# Side-chain choices in a minibinder for PaaI

The target is the acyl-coenzyme A thioesterase PaaI.

Target sequence: MNERLDLASRCAQALFERDPASQGMGMRLLAAGPGSARVGMSVRQDMLQGHGTCHGGYLFALADSAFAFACNSHNEATVALGCSIDYVAPAQLGDTLTATCSELSRSGRTGNYAVRIENQQGQLIALFHGKSYKVRGTVLPEEPLA

Starting binder sequence: SVDTSGVDWNSIDDLKALMERIGAEVDRLQAELRAAEAAGDYALASRTEDRINDLLELATKTIKQKEKLKAAQQ

Predicted starting complex, target first:
Amino acid sequence: MNERLDLASRCAQALFERDPASQGMGMRLLAAGPGSARVGMSVRQDMLQGHGTCHGGYLFALADSAFAFACNSHNEATVALGCSIDYVAPAQLGDTLTATCSELSRSGRTGNYAVRIENQQGQLIALFHGKSYKVRGTVLPEEPLA
Amino acid sequence: SVDTSGVDWNSIDDLKALMERIGAEVDRLQAELRAAEAAGDYALASRTEDRINDLLELATKTIKQKEKLKAAQQ
């Protein structure tokens, strides 16, 4: 487990460092593990839509980033095949949101992932499902031997 | 589940030892999670998953600090 934890964290950190979209939205990489990731984001005023709540596009982006870090945690370059989101409750200005991604299955080139977005009170904000596809290459550059 | 009170966060050896303890506990909790799911005890499975996620946060902080110290040695 220890080597897989180290690899997953290094993969997620490398992806996050070269991810201006996630950084520009103020996302924070909180955790990574084999098939797992947790990402934080605070709801800013410039994220509000016309009914006064966090725009669903920002909630989708938060879940999508957590999904990306989780599915790339095995150091196999991986892209999204398809994603869906259900918006369960509104997120408000100043909420501190946490997206937690878990790998449900991984078989052949495909994987299935679930993301829950919760606010600072533990209330469920959104549910997201992502289907991933392995492509050629790795997340990390080739490493020298130990 | 994993006690960090004696860890020297400026010691690569201490952080490696902490990672071994975290890895062992994650392995144990993953087995517990699978057993809870097989038994249909979804309340226990949910609590066990939360504990795993908390350890993943600790692991991420530990690895990040270890990499920072290794970079400072270059």
């Amino acid at each position: 487990m220890n080597e897989r934890l180290d690899l997953a964290s290094r993969c997620a950190q490398a992806l996050f460092e070269r991810d201006p979209a996630s950084q520009g939205m103020g996302m924070r990489l909180l955790a990574a593990g084999p098939g797992s990731a947790r990402v934080g984001m605070s709801v800013r005023q410039d994220m509000l839509q016309g009914h006064g709540t966090c725009h669903g596009g920002y909630l989708f982006a938060l879940a999508d980033s957590a999904f990306a870090f989780a599915c790339n945690s095995h150091n196999e370059a991986t892209v999204a095949l398809g994603c869906s989101i259900d918006y369960v409750a509104p997120a408000q200005l100043g909420d501190t949101l946490t997206a937690t991604c878990s790998e449900l299955s991984r078989s052949g080139r495909t994987g299935n992932y679930a993301v829950r977005i919760e606010n600072q009170q533990g209330q469920l904000i959104a549910l997201f499902h992502g289907k991933s596809y392995k492509v050629r290459g790795t997340v990390l550059p080739e490493e020298p031997l130990a | 589940s994993v006690d960090t009170s004696g860890v020297d966060w400026n010691s690569i050896d201490d952080l490696k030892a902490l990672m071994e303890r975290i890895g062992a506990e994650v392995d144990r909790l993953q087995a517990e999670l699978r057993a809870a799911e097989a038994a249909g005890d979804y309340a226990l499975a949910s609590r066990t998953e939360d504990r795993i996620n908390d350890l993943l946060e600790l692991a991420t902080k530990t690895i990040k600090q270890k990499e920072k110290l290794k970079a400072a040695q270059q």

All structures here are models, so every effect on binding is a prediction rather than a measurement.

## Facing the target's first helix and neighboring strands

The first design, E20L + L56M, scores far below the starting binder, which remains the baseline. Originally, binder E20 in helix 1 hydrogen-bonds to target N2, and L56 in helix 2 rests against target G33. The mutant cannot be placed reliably on the target, so its contacts offer no explanation, and neither mutation can be blamed alone.

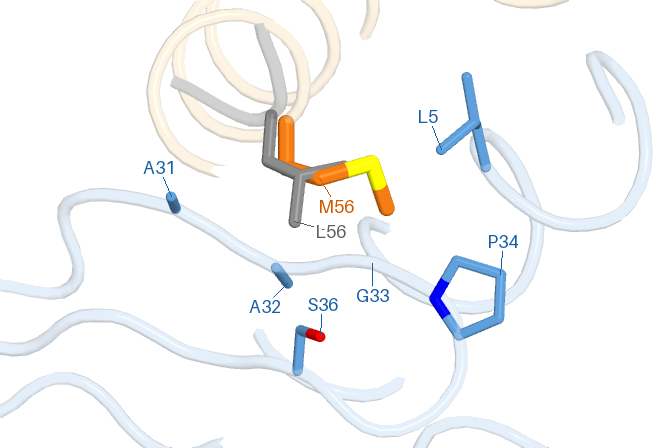
L56M overlaid on the earlier pose, with the old side chain in gray, the new one in orange, and target residues including L5, G33 and P34 in blue. Throughout, dashed lines are the polar contacts of just the one model drawn; the text follows the consensus of the predictions, so the two can differ.

L56Y + A71K is expected to be a stronger binder. Where leucine met only target G33, Y56 lies against target L5, A32, G33, P34 and S36, although binder K66 loses its salt bridge to target D6. Position 71 makes no steady contact before or after. The broad ring plausibly helps by spanning the target's helix and strand turn, but the mutations are not tested separately. Both enter the new baseline.

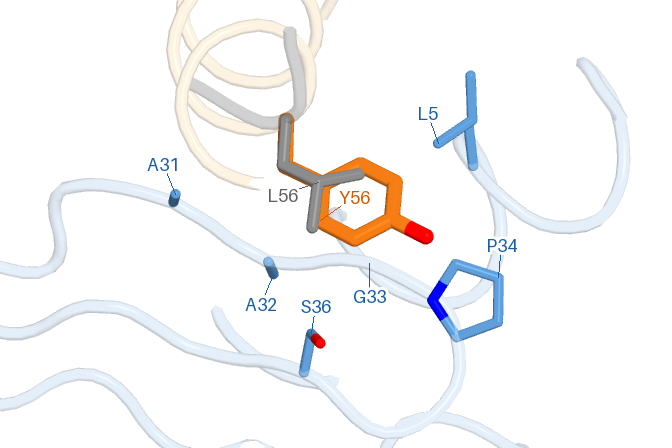
L56Y beside target L5, A32, G33, P34 and S36.

I63M is predicted to destabilize the complex and is dropped. Either side chain touches target S9, but packing is lost between binder M19 and target L5, and between binder E57 and target R38. The longer methionine may nudge the binder out of position.

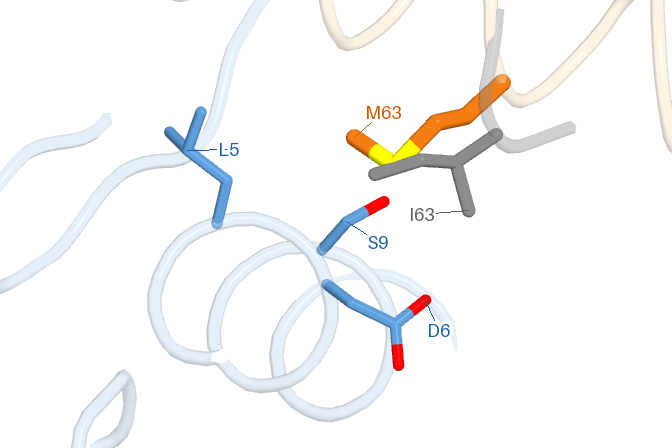
I63M with target L5, D6 and S9.

E20D + N53D scores about level with the baseline, which is retained. Binder D20 keeps the hydrogen bond to target N2, and D53 forms a salt bridge with target R38, which asparagine only grazed. Binder K66 regains its bridge to target D6, while other contacts disappear, including the hydrogen bond from binder E49 to target S102. Gains and losses may cancel.

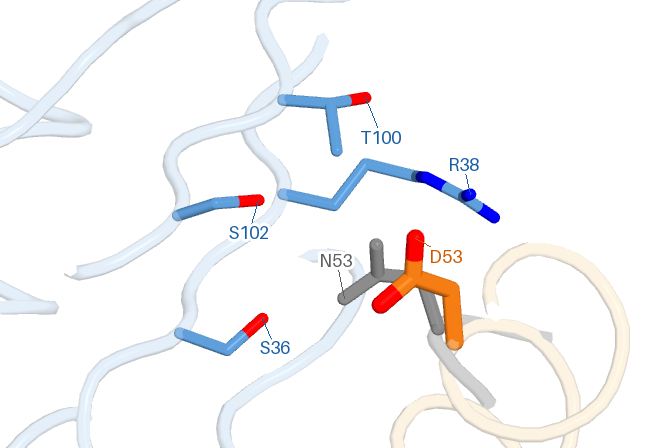
N53D near target S36, R38, T100 and S102.

E57D is expected to hurt greatly. In the baseline, binder E57 lies against target L30, A31 and R38 and forms a salt bridge with that arginine. The mutant yields no dependable model of the complex. Aspartate keeps the charge but is one methylene shorter, which suggests that reach matters here.

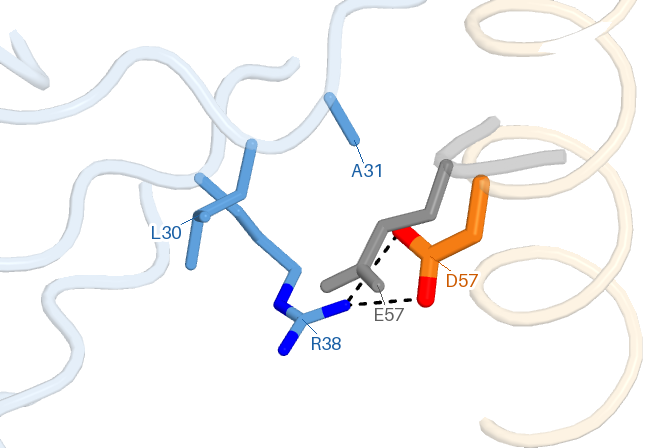
E57D with target L30, A31 and R38.

## The target's N terminus and the turn at P34

G23L + Y56N is expected to be a much weaker binder. Baseline G23, in helix 1, sits just within reach of target M1, N2 and L5, while Y56 covers the turn around target P34. Leucine may crowd the first site and asparagine may leave the second uncovered, but the mutant's placement is too uncertain to tell.

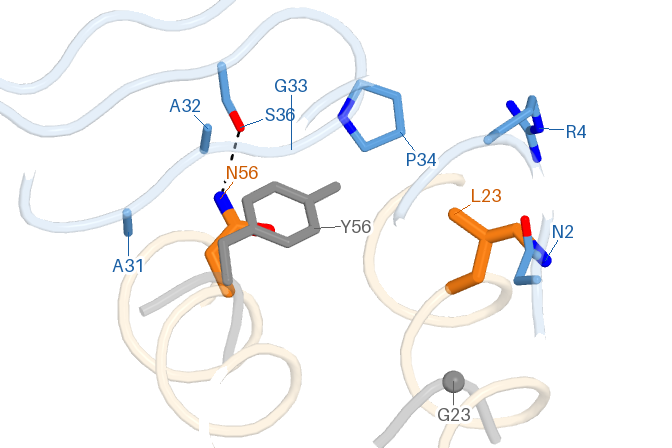
G23L + Y56N with target N2, R4, G33, P34 and nearby residues.

Y56G scores far below the baseline. It removes the ring that joined target L5 to the turn, and no convincing binding mode emerges. Lost packing is a likely cause, and glycine's flexibility may also loosen the binder's helix.

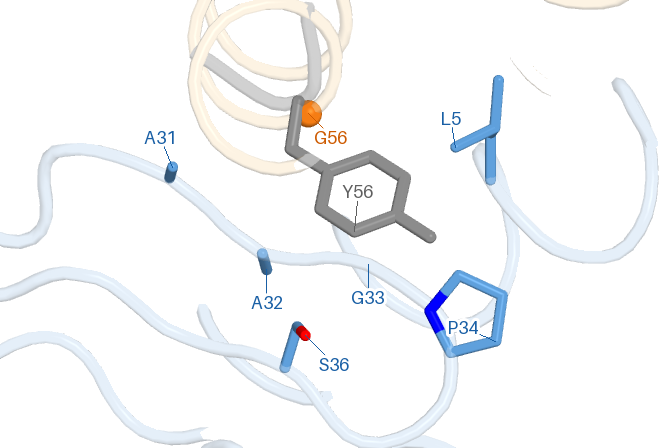
Y56G laid onto the earlier pose, beside target L5, G33 and P34.

With G23I, the design is expected to be a far weaker binder. Isoleucine packs against target M1 and N2, yet binder M19 and E20 both lose hydrogen bonds to target N2, and M19 leaves target L5. The added side chain seems to make its own contacts at its neighbors' expense.

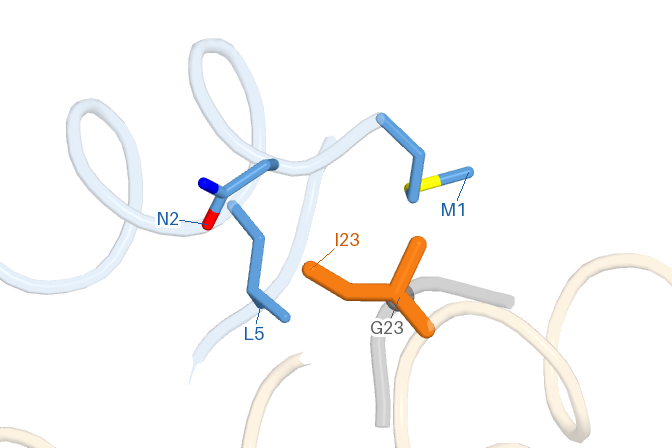
G23I next to target M1, N2 and L5.

Y56V is predicted to destabilize the complex severely, and the binder's position is left unresolved. Valine is hydrophobic, but probably too short to stretch from target L5 to S36 as tyrosine does. The baseline keeps Y56.

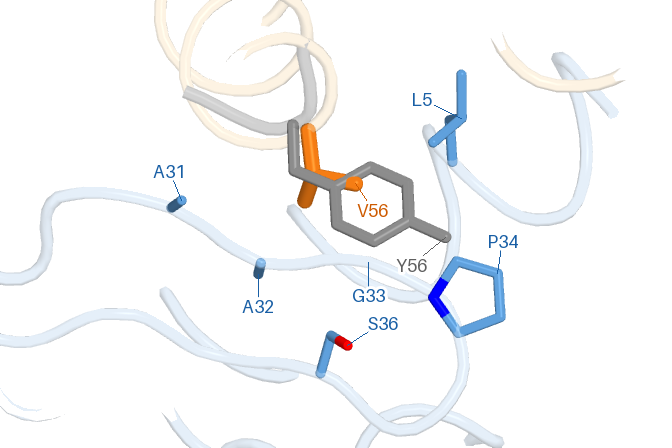
Y56V superimposed on the earlier pose, with target L5, P34 and S36.

M19H is expected to hurt. Methionine, in binder helix 1, rests on target L5 and hydrogen-bonds to target N2 through its own backbone. Histidine touches both residues and bonds to the backbone of N2, but binder E20 loses its bond to that asparagine. A rigid, polar ring may suit the leucine surface less well than a flexible, nonpolar chain.

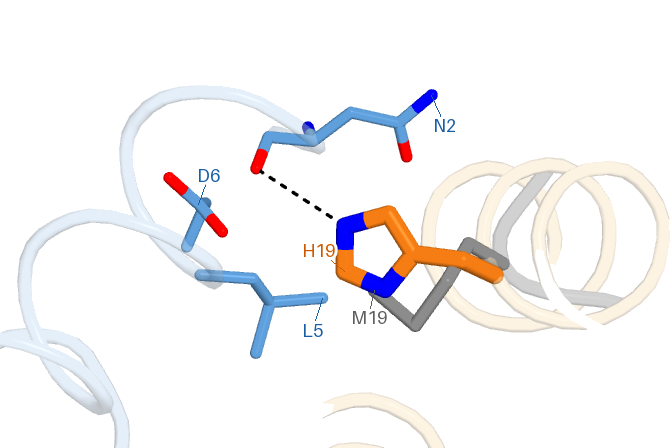
M19H with target N2, L5 and D6.

G23Y scores below the baseline. The ring settles against target N2 and L5, which glycine only brushed, and binder A59 also reaches L5, but binder M19 loses contact with both. Tyrosine costs less than the smaller isoleucine did, so bulk alone cannot set the penalty; shape probably matters too.

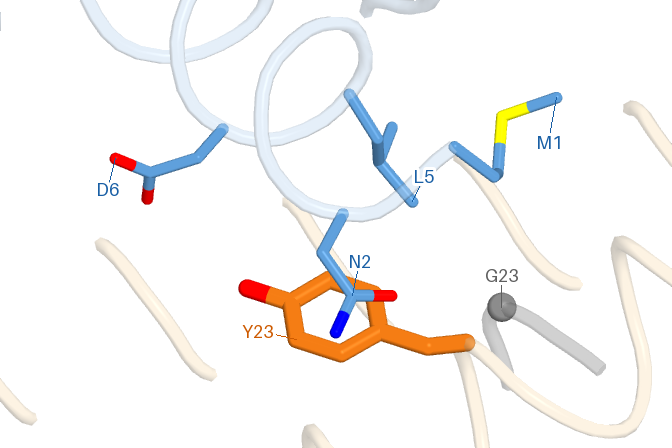
G23Y beside target M1, N2, L5 and D6.

## Around target R38 and the N terminus

G23Y + N53L is predicted to destabilize the complex greatly. Binder Y23 again meets target N2 and L5 in place of M19, and this time E20 also loses its hydrogen bond. In helix 2, L53 packs against target T100, whereas asparagine lightly touched target A31, S36, R38 and T100. Since G23Y alone was less damaging, leucine appears to add a penalty, at least alongside Y23.

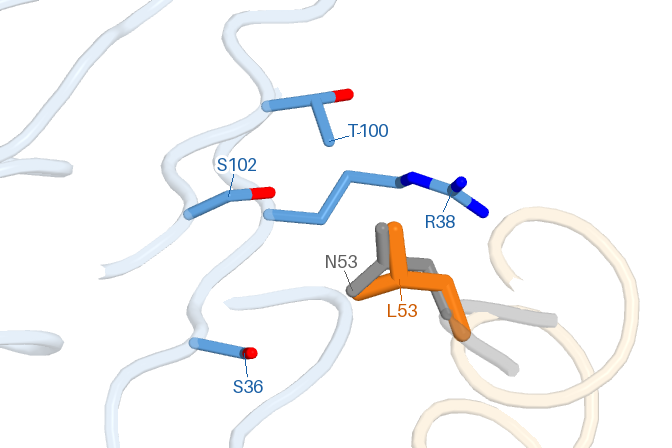
N53L near target S36, R38, T100 and S102.

N53E + I63K is expected to be a much weaker binder. No trustworthy arrangement of the complex is found. Glutamate could in principle pair with target R38, while lysine puts a long, charged chain where isoleucine rested on target S9, but their effects cannot be separated.

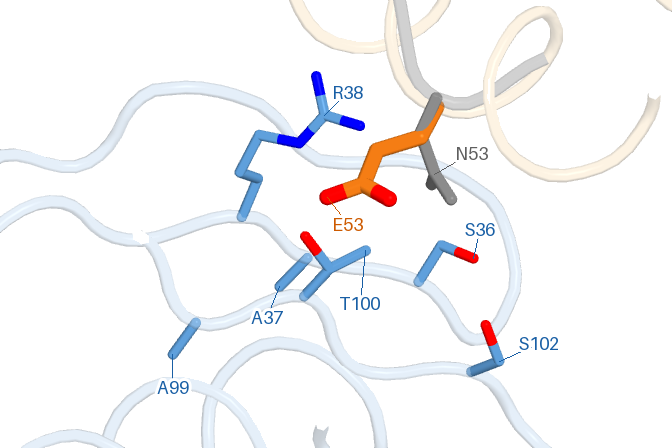
N53E overlaid on the earlier pose, with target S36, R38, T100 and S102.

D27F + N53H scores far below the baseline. Both original residues make only glancing contact, binder D27 with target M1 and N53 with the strands around target R38. Either new ring might fit poorly, but the model is too uncertain to show why the design suffers.

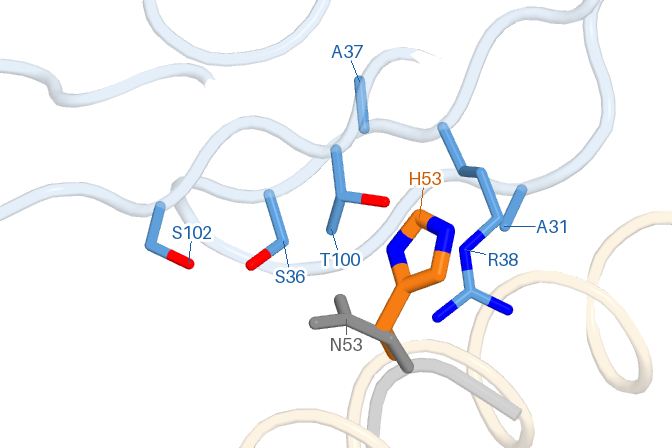
N53H laid onto the earlier pose, beside target A31, S36, R38 and T100.

G23D + D54N is expected to hurt, so the baseline stands. Binder D23 contacts target M1 and N2 and hydrogen-bonds to the N2 backbone, while binder M19 and E20 lose their bonds to N2 and binder V26 leaves M1. In helix 2, D54N reduces a salt bridge with target R38 to a hydrogen bond. Either the disturbed neighbors or the lost charge pair could be responsible.

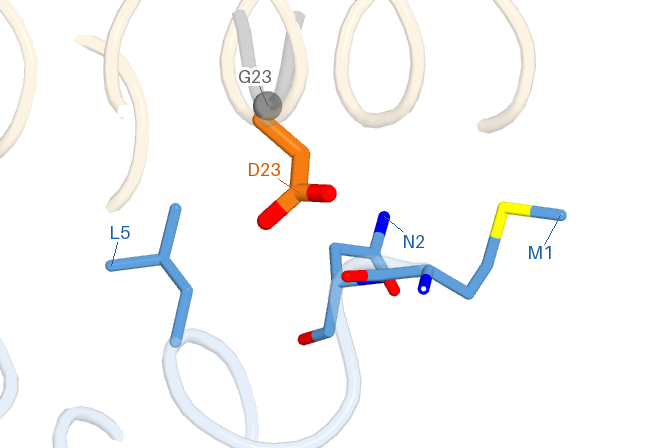
G23D with target M1, N2 and L5.

## Along the binder's second helix

I63V scores far above the baseline and replaces it. Isoleucine touched target S9, whereas valine touches both D6 and S9. Elsewhere, binder M19, N53 and A59 gain packing against target D6, R38 and L5, respectively, although the hydrogen bonds to target N2 and the packing of binder E57 on R38 are lost. Removing one carbon may let the helices sit closer, a reading consistent with the penalty for the longer methionine.

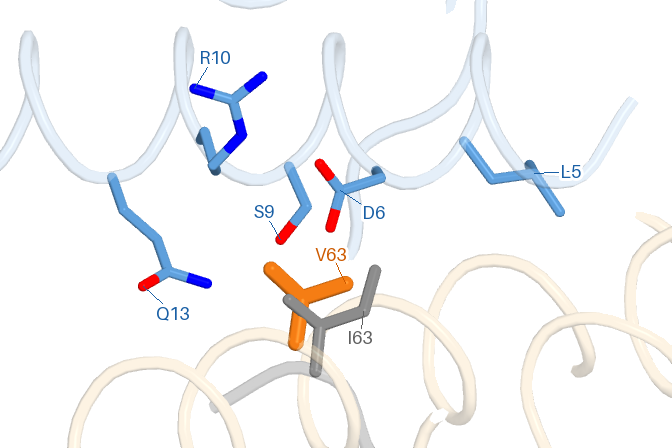
I63V facing target L5, D6, S9, R10 and Q13.

N53W is predicted to stabilize the complex and is kept. In the V63 baseline, asparagine packs only against target R38; tryptophan spreads across target A31, S36, A37, R38 and T100. Its broad, flat indole seems well matched to this strand surface, apparently outweighing the loss of the salt bridge between binder D54 and target R38.

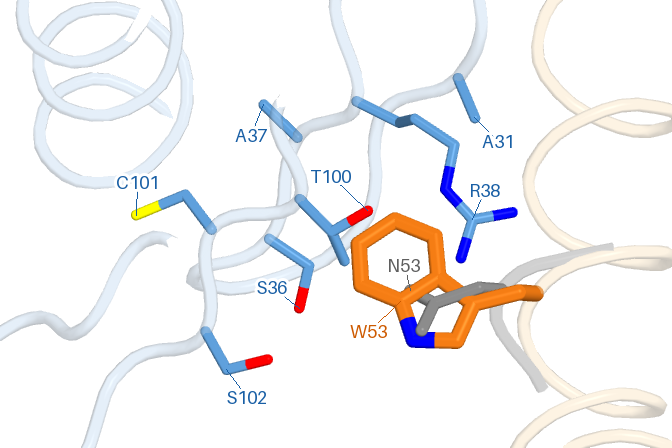
N53W with target A31, S36, A37, R38 and T100.

## The whole interface

The best design is L56Y + A71K + I63V + N53W. It is expected to be a far stronger binder than the starting sequence, and its interface is modeled with confidence.

Final binder sequence: SVDTSGVDWNSIDDLKALMERIGAEVDRLQAELRAAEAAGDYALASRTEDRIWDLYELATKTVKQKEKLKKAQQ

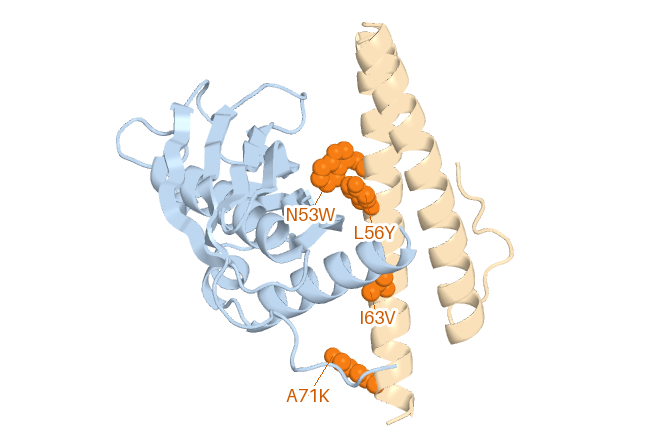
The final complex, with the target in pale blue, the binder in pale orange, and side chains that differ from the start as orange spheres.

The predictions favor an interface carried mainly by binder helix 2, with large aromatic side chains facing the target's strands and a compact one facing its helix. Tryptophan at 53 covers the surface around target R38, tyrosine at 56 spans target L5 and the P34 turn, and valine at 63 fits against target D6 and S9. In support, binder T60 hydrogen-bonds to the backbone of target A32, binder K66 pairs with target D6, and binder M19 and V26 provide nonpolar packing against target L5 and M1.

The models disfavor small side chains at binder position 56, longer ones at 63, and histidine at 19. They prefer glutamate to aspartate at 57, although E57 is not among the final design's steady contacts. Glycine remains the safest choice at 23, where every design with a replacement scores lower and, wherever a pose is resolved, gains contacts at the cost of those made by its neighbors.